The binder, a nanobody, covered a surface of the head-to-tail stopper made largely of strands: an N-terminal segment, a hydrophobic and aromatic patch, and an acidic stretch running through a loop. All structures and binding outcomes here came from computation, and none was measured.

Target sequence: MDTLGGQRVAIVWDVPVLDGQGDPILDEYRKPQVTERVVWVDNCLFEVQSTAEDNQGITTTTTEQSWAFLPVIDGHIPAVDGSGVAAPVAVADIRSAHRIRHLGRDHSMVGDAVLEFDLDGREDHVFCICQRRVG

Starting binder: EVQLVESGGGVVQPGGSLRLSCAASGSTSSIVIMYWYRQAAGIERELIATIRSSGGTNYVDSVKGRFTISRDNSENTMYLQMNSLRAEDTGLYYCAAQVRRSGIFYRYWGQGTLVTVSS

Structure prediction before any mutation:
């Protein structure tokens, strides 16, 4: 028997910057300005599963795939913002555009987060497949 | 507490098939993911297949299309169907189970079952 986990990750996504009327502020390229929303989740397991290289001529790309296991309470991932204030994230609001930050590195989600249940039908954890390209 | 017992290993010809079983006992309703690992002589144990309680599966590239992991929750048993076996599949096959309890993850291991692929 091995004891695992006890890790901290962040869930990260972009939110539009809004003016006083609630309208998106545009940058000089006429695109909506965005800022990062970052919330921190304790008691996670983040585990690298594989690394793969893809050689195309002189270019090598390395893909690192990892799995993230996050806590869940009543459909929400318990999390805190940068000030330590409770900021739970509804599992239903997590989209493939969200990122998982671990040890200062961002990992893209492969598909959506999955709410996993135990065999008695109780919520157990949220499962995410993540990847990071290096090179 | 979870106990795991593998069975179904044996000697088989290249191109042949075997079906491995992993019987789980104890606090089995708390198992949320199960694994097959294999270990060839002189090599570190490698993960080859997983199945989550939701039924989602994952495989390493070297076994995709040849191996199928499945789970019978009513019998607390996981299976590995191995087809088109090759000499490189020879090794000791372990099952493992992951349990999350009080915010802590535990991984339990079986003792392994030997698979030999030889002509």
């Amino acid at each position: 028997m091995d004891t695992l986990g006890g890790q901290r990750v962040a869930i990260v996504w972009d939110v539009p910057v809004l003016d006083g009327q609630g309208d998106p502020i545009l940058d000089e390229y006429r695109k909506p300005q965005v800022t990062e929303r970052v919330v921190w989740v304790d008691n996670c397991l983040f585990e690298v599963q594989s690394t793969a290289e893809d050689n195309q001529g002189i270019t090598t790309t390395t893909t690192e795939q990892s799995w993230a296991f996050l806590p869940v309470i009543d459909g929400h991932i318990p999390a805190v913002d940068g000030s330590g204030v409770a900021a739970p994230v509804a599992v239903a609001d997590i989209r493939s555009a969200h990122r998982i930050r671990h040890l200062g590195r961002d990992h893209s989600m492969v598909g959506d987060a999955v709410l996993e249940f135990d065999l008695d039908g109780r919520e157990d954890h949220v499962f995410c497949i993540c990847q990071r390209r290096v090179g | 507490e979870v106990q795991l017992v593998e069975s179904g290993g044996g000697v088989v010809q290249p191109g042949g098939s075997l079906r491995l079983s992993c019987a789980a006992s104890g606090s089995t309703s708390s198992i949320v993911i199960m694994y097959w690992y294999r270990q060839a002589a002189g090599i570190e144990r490698e993960l080859i297949a997983t199945i989550r309680s939701s039924g989602g599966t994952n495989y390493v590239d070297s076994v995709k299309g040849r191996f199928t992991i499945s789970r019978d929750n009513s019998e607390n048993t996981m299976y590995l169907q191995m087809n088109s076996l090759r000499a490189e599949d020879t090794g000791l096959y372990y099952c493992a189970a992951q349990v999350r309890r009080s915010g802590i993850f535990y991984r339990y291991w079986g003792q392994g079952t030997l698979v030999t692929v030889s002509s």

Numbering ran sequentially along each chain. The binder's CDR3 paired with the backbone of target D2 and L4 and rested on target L45 and F69. CDR1 and CDR2 met the target between E116 and F127, and CDR2 also touched target W67. Each candidate was made by mutating the template, the best binder so far.

## Candidate 1: S53N, R100Q

Against the template, S53N with R100Q likely lost heavily on predicted binding. Binder S53 had hydrogen-bonded to target E116 and the F117 backbone, and binder R100 to the target's D124 backbone. The candidate could not be placed reliably, and neither mutation could be blamed alone.

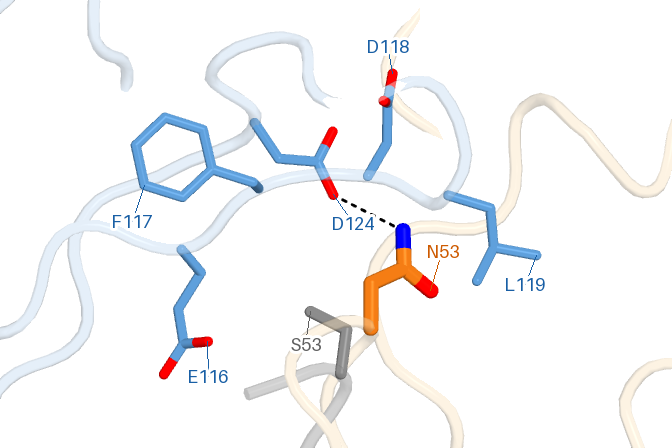
S53N near target E116 and F117, with the old side chain gray, the new one orange and target residues blue. These views use one predicted model apiece and draw its polar contacts as dashes; the text goes by what most predictions agree on, which may be fewer bonds.

## Candidate 2: R100H

Incorporating R100H was predicted to boost affinity. Histidine gave up arginine's contact with target P71 but kept the bond to the D124 backbone, adding packing and a side-chain hydrogen bond with that aspartate. A compact polar ring may have fitted this acidic spot better. R100H entered the template.

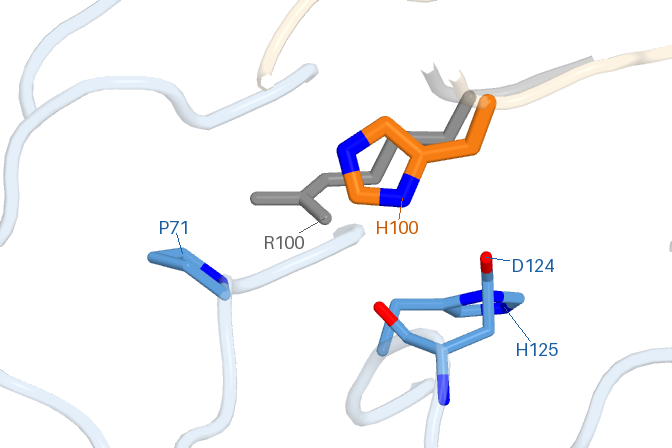
R100H beside target P71, D124 and H125.

## Candidate 3: G103A, F105T

Computed against the template, G103A with F105T was strongly negative for binding. Binder G103 had only grazed target N43, whereas binder F105 had lain against target L4, L45 and F69. No dependable pose emerged, but a small, polar threonine plausibly covered that patch poorly.

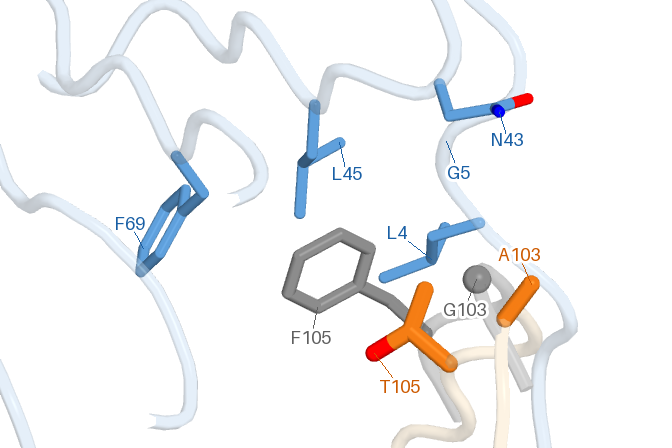
F105T and G103A laid onto the template's pose, near target L4, N43, L45 and F69.

## Candidate 4: T28S, I31L, F105Y

Under T28S, I31L and F105Y, predicted affinity moved sharply downward. Both CDR1 residues had merely brushed target L119, and tyrosine added a hydroxyl to the ring that had covered the hydrophobic patch. Without a trustworthy structure, the cause stayed open.

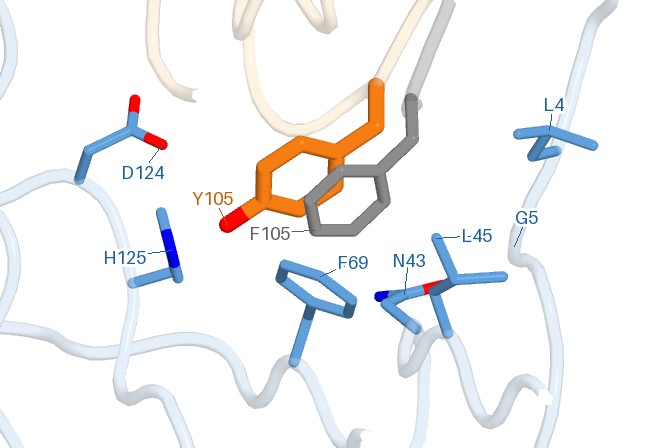
F105Y laid onto the template's pose, near target L4, L45 and F69.

## Candidate 5: T50L

Against the template, T50L likely lost by a wide margin on modelled binding. Binder T50 had rested against target W67. The larger leucine may have crowded that tryptophan, though its placement was uncertain.

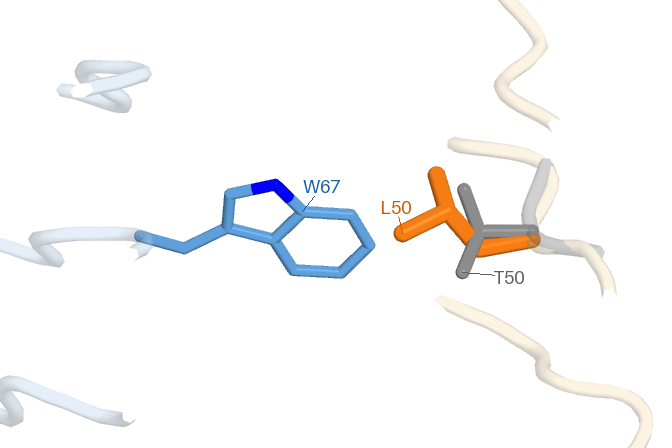
T50L laid onto the template's pose, beside target W67.

## Candidate 6: R107L

Incorporating R107L was predicted to reduce affinity greatly. Binder R107 had paired with the backbone of target D2, touched L4 and formed a salt bridge with E47. No reliable pose resulted, but leucine could not supply that charge, a probable reason for the loss.

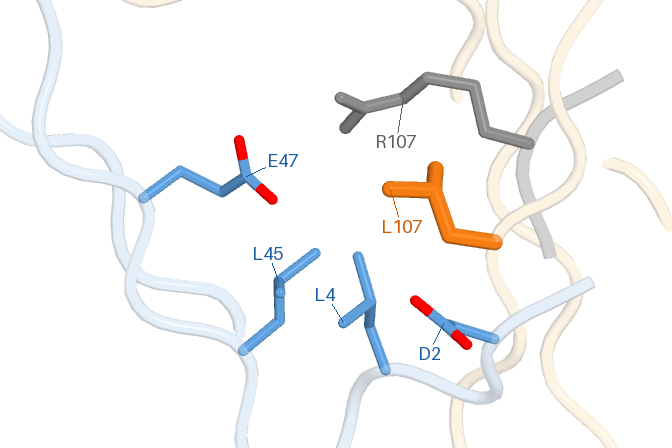
R107L near target D2, L4 and E47.

## Candidate 7: R52K, G103H, F105I

Computed against the template, R52K, G103H and F105I were strongly negative for binding. Binder R52 had formed a salt bridge with target E116 and leaned on F127. Lysine kept the charge, while CDR3 lost a flexible glycine and its phenyl ring. The uncertain pose left these effects unresolved.

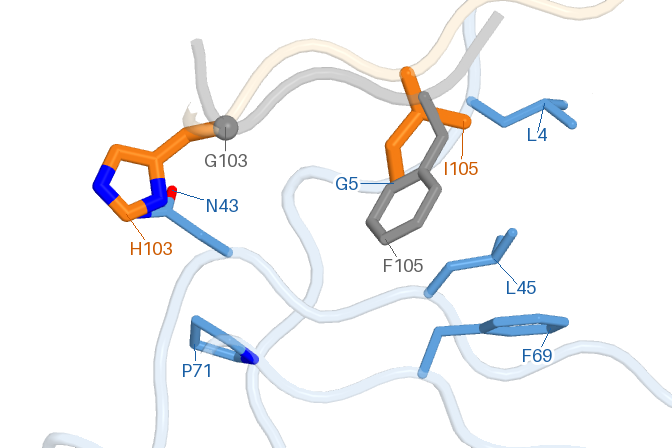
F105I and G103H laid onto the template's pose, near target N43, L45 and F69.

## Candidate 8: S54M, F105Y

Under S54M and F105Y, expected affinity fell steeply. Methionine removed the binder hydroxyl that had bonded to target E116, while tyrosine made the CDR3 ring more polar. Either could have hurt, and the new contacts could not be established.

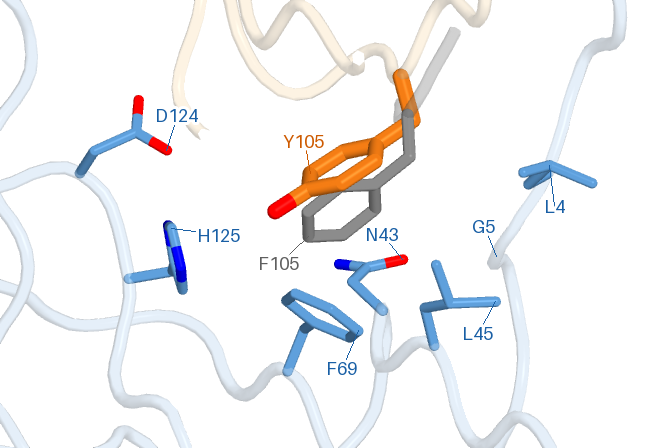
F105Y laid onto the template's pose, near target L45, F69 and H125.

## Candidate 9: Q98L

Against the template, Q98L likely won on predicted binding. Glutamine had scarcely reached target L4, L45 and F69, whereas leucine settled against L45 and F69. This nonpolar match apparently outweighed the contacts lost by binder V32 with target D118, and by binder Y35 and L47 with target W67. Q98L was carried forward.

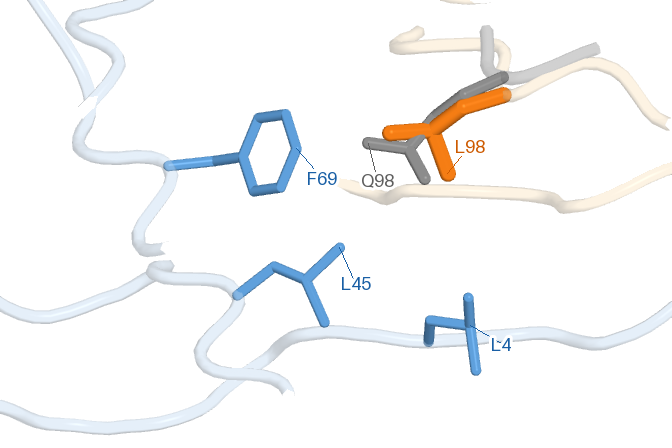
Q98L beside target L4, L45 and F69.

## Candidate 10: G103R, I104V, F105V

Incorporating G103R, I104V and F105V was predicted to cut affinity severely. Binder G103 and I104 had made only glancing contact, so losing the ring over target L4, L45 and F69 was a plausible cause. With no credible pose, the bulky new arginine also remained suspect.

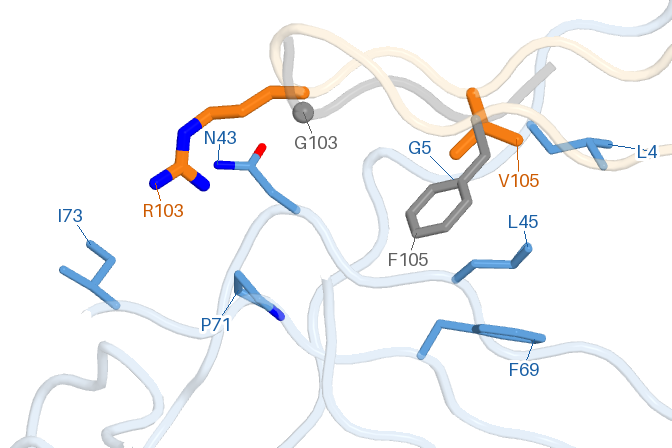
F105V and G103R laid onto the template's pose, near target N43, L45, F69 and P71.

## Candidate 11: V32L, H100R, F105Y

Computed against the template, V32L, H100R and F105Y were strongly negative for binding. Binder Y105 kept phenylalanine's contacts and added target G5, and binder R100 formed a salt bridge with target D124. However, binder L32 only skimmed target H125, where valine had packed, and binder S29 and S53 lost their bonds to the backbone of target L119 and F117. Loosening along that stretch may have outweighed the gains.

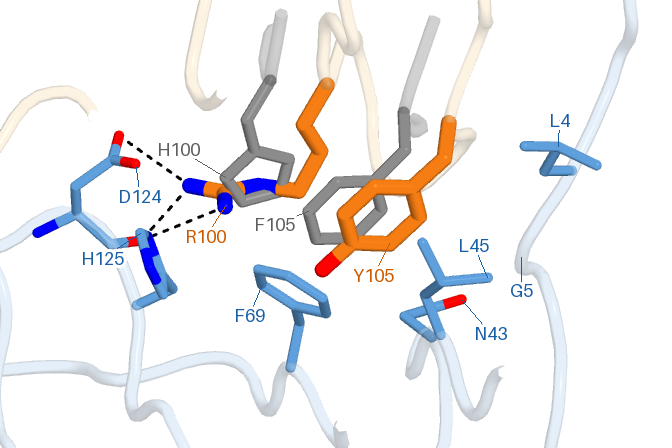
F105Y and H100R near target L4, G5, F69 and D124.

## Candidate 12: N58Y, L98I, H100R

Under N58Y, L98I and H100R, modelled affinity moved downward. Binder position 58 left target W67 for Q65 and I129, binder I98 traded target F69 for L4 and W67, and binder R100 formed a salt bridge with target D124. Despite further gains elsewhere, binder S29 again lost its backbone bond to target L119, a possible cause.

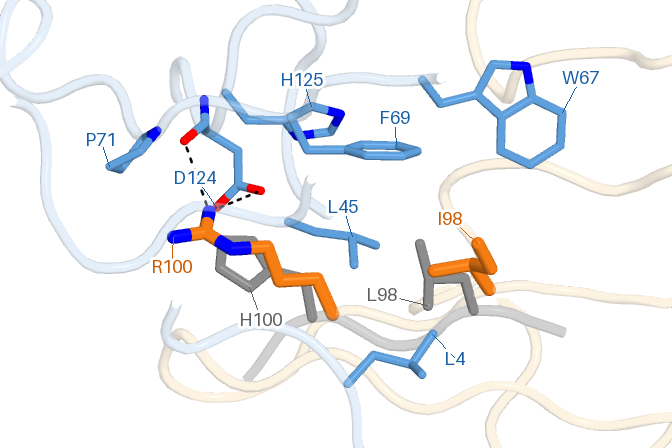
L98I and H100R near target L45, W67, F69 and D124.

## Candidate 13: N58H, F105W

Against the template, N58H with F105W likely won on computed binding. Binder H58 stayed on target W67. Tryptophan kept phenylalanine's contacts, reached target C44 and H125, and added hydrogen bonds to the backbone of G5 and N43. Its broader ring, with an NH donor, seemed suited to the patch and its polar rim, though neither mutation was tested alone. Both joined the template.

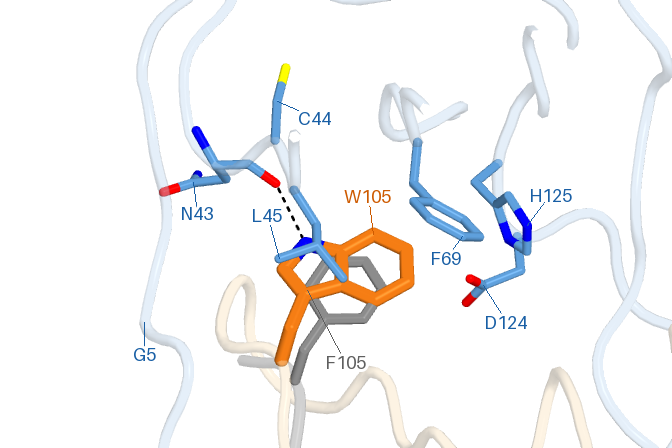
F105W among target G5, N43, C44, L45, F69 and H125.

## Candidate 14: I31M, R52H, I104S

Incorporating I31M, R52H and I104S was predicted to raise affinity. Binder H52 replaced the salt bridge to target E116 with a hydrogen bond and still lay against F127. Binder S104 added a bond to the target's G5 backbone. Binder M31 stayed marginal at target L119, which binder R71 now contacted. The polar fits may have helped, but credit could not be divided, and all three mutations were kept.

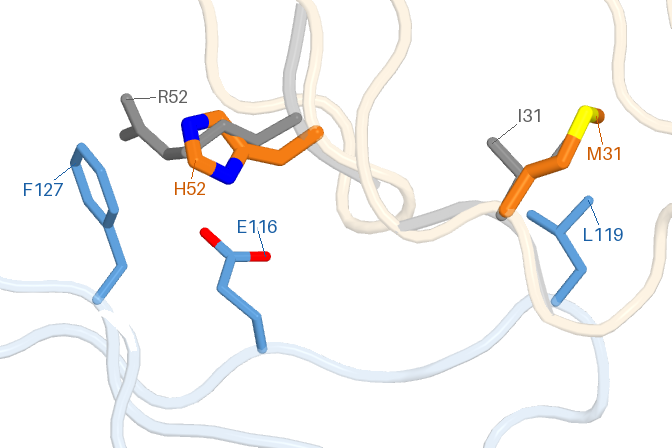
R52H and I31M near target E116, L119 and F127.

## Candidate 15: S104M, R107S

Computed against the template, S104M with R107S was strongly negative for binding. The binder lost both the hydroxyl beside target G5 and the charge facing target E47, and had no well-defined pose. The result echoed R107L, although methionine may have contributed.

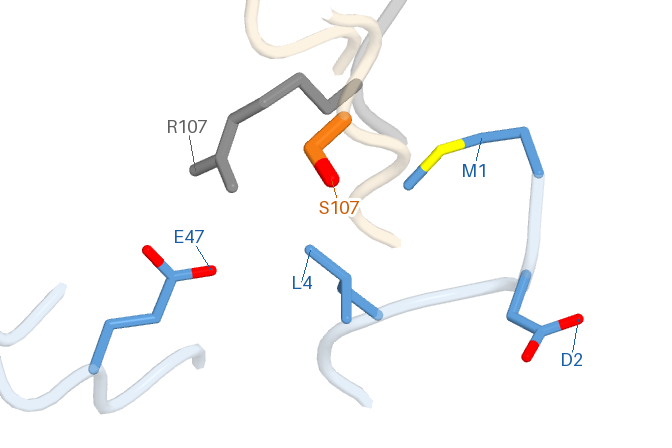
R107S near target D2, L4 and E47.

## Candidate 16: S53I

Under S53I, predicted affinity dropped sharply. Isoleucine touched target D118 and L119 but forfeited serine's hydrogen bond to the F117 backbone, and binder L47 and R71 lost their packing. Nonpolar bulk appeared a poor substitute for that bond.

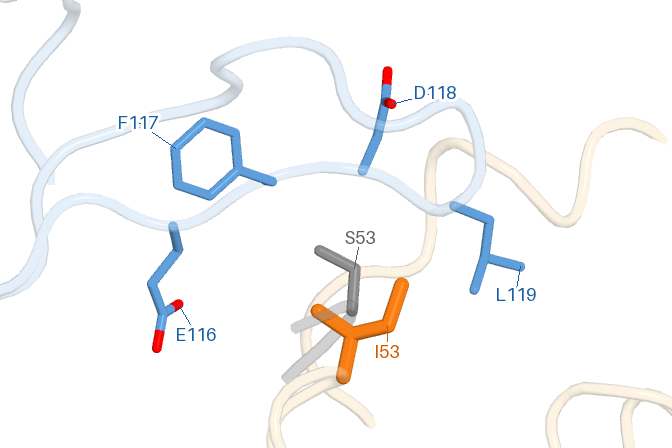
S53I beside target F117, D118 and L119.

## Candidate 17: Y106R

Against the template, Y106R likely lost on predicted binding. Tyrosine had covered target M1 and T3, whereas arginine kept only M1. The flat ring probably lay better along the target's N-terminal segment.

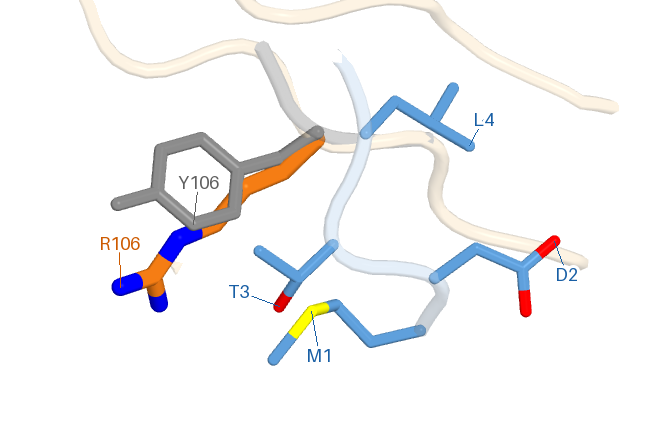
Y106R near target M1 and T3.

## What the predictions favored

The best design was candidate 14, predicted to bind far better than the starting nanobody. It carried I31M, R52H, N58H, Q98L, R100H, I104S and F105W.

Final binder: EVQLVESGGGVVQPGGSLRLSCAASGSTSSMVIMYWYRQAAGIERELIATIHSSGGTHYVDSVKGRFTISRDNSENTMYLQMNSLRAEDTGLYYCAALVHRSGSWYRYWGQGTLVTVSS

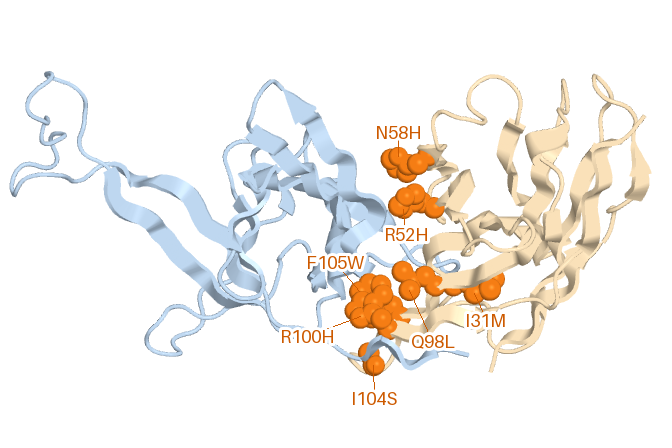
The final complex, with the target pale blue, the binder pale orange and the mutated side chains as orange spheres.

The predictions favored a CDR3 that paired with the target's N-terminal backbone and covered target L45 and F69, using leucine at binder position 98 and a large aromatic, tryptophan, at 105. Alongside, they favored binder Y106 over target M1 and T3, and the positive charge of binder R107 facing target E47.

Along the acidic stretch, they favored compact hydrogen-bonding side chains: binder H100 at target D124, binder S53 at the target's F117 backbone and, less certainly, binder H52 at target E116. The backbone bond from binder S29 to target L119 also seemed worth preserving, while an extra salt bridge did not guarantee a gain.

The clearest things to avoid were larger hydrophobic residues at binder positions 50 and 53, losing the ring at 106, and losing the charge at 107. Smaller residues or tyrosine at 105 appeared only in candidates predicted to be far weaker, though always alongside other mutations.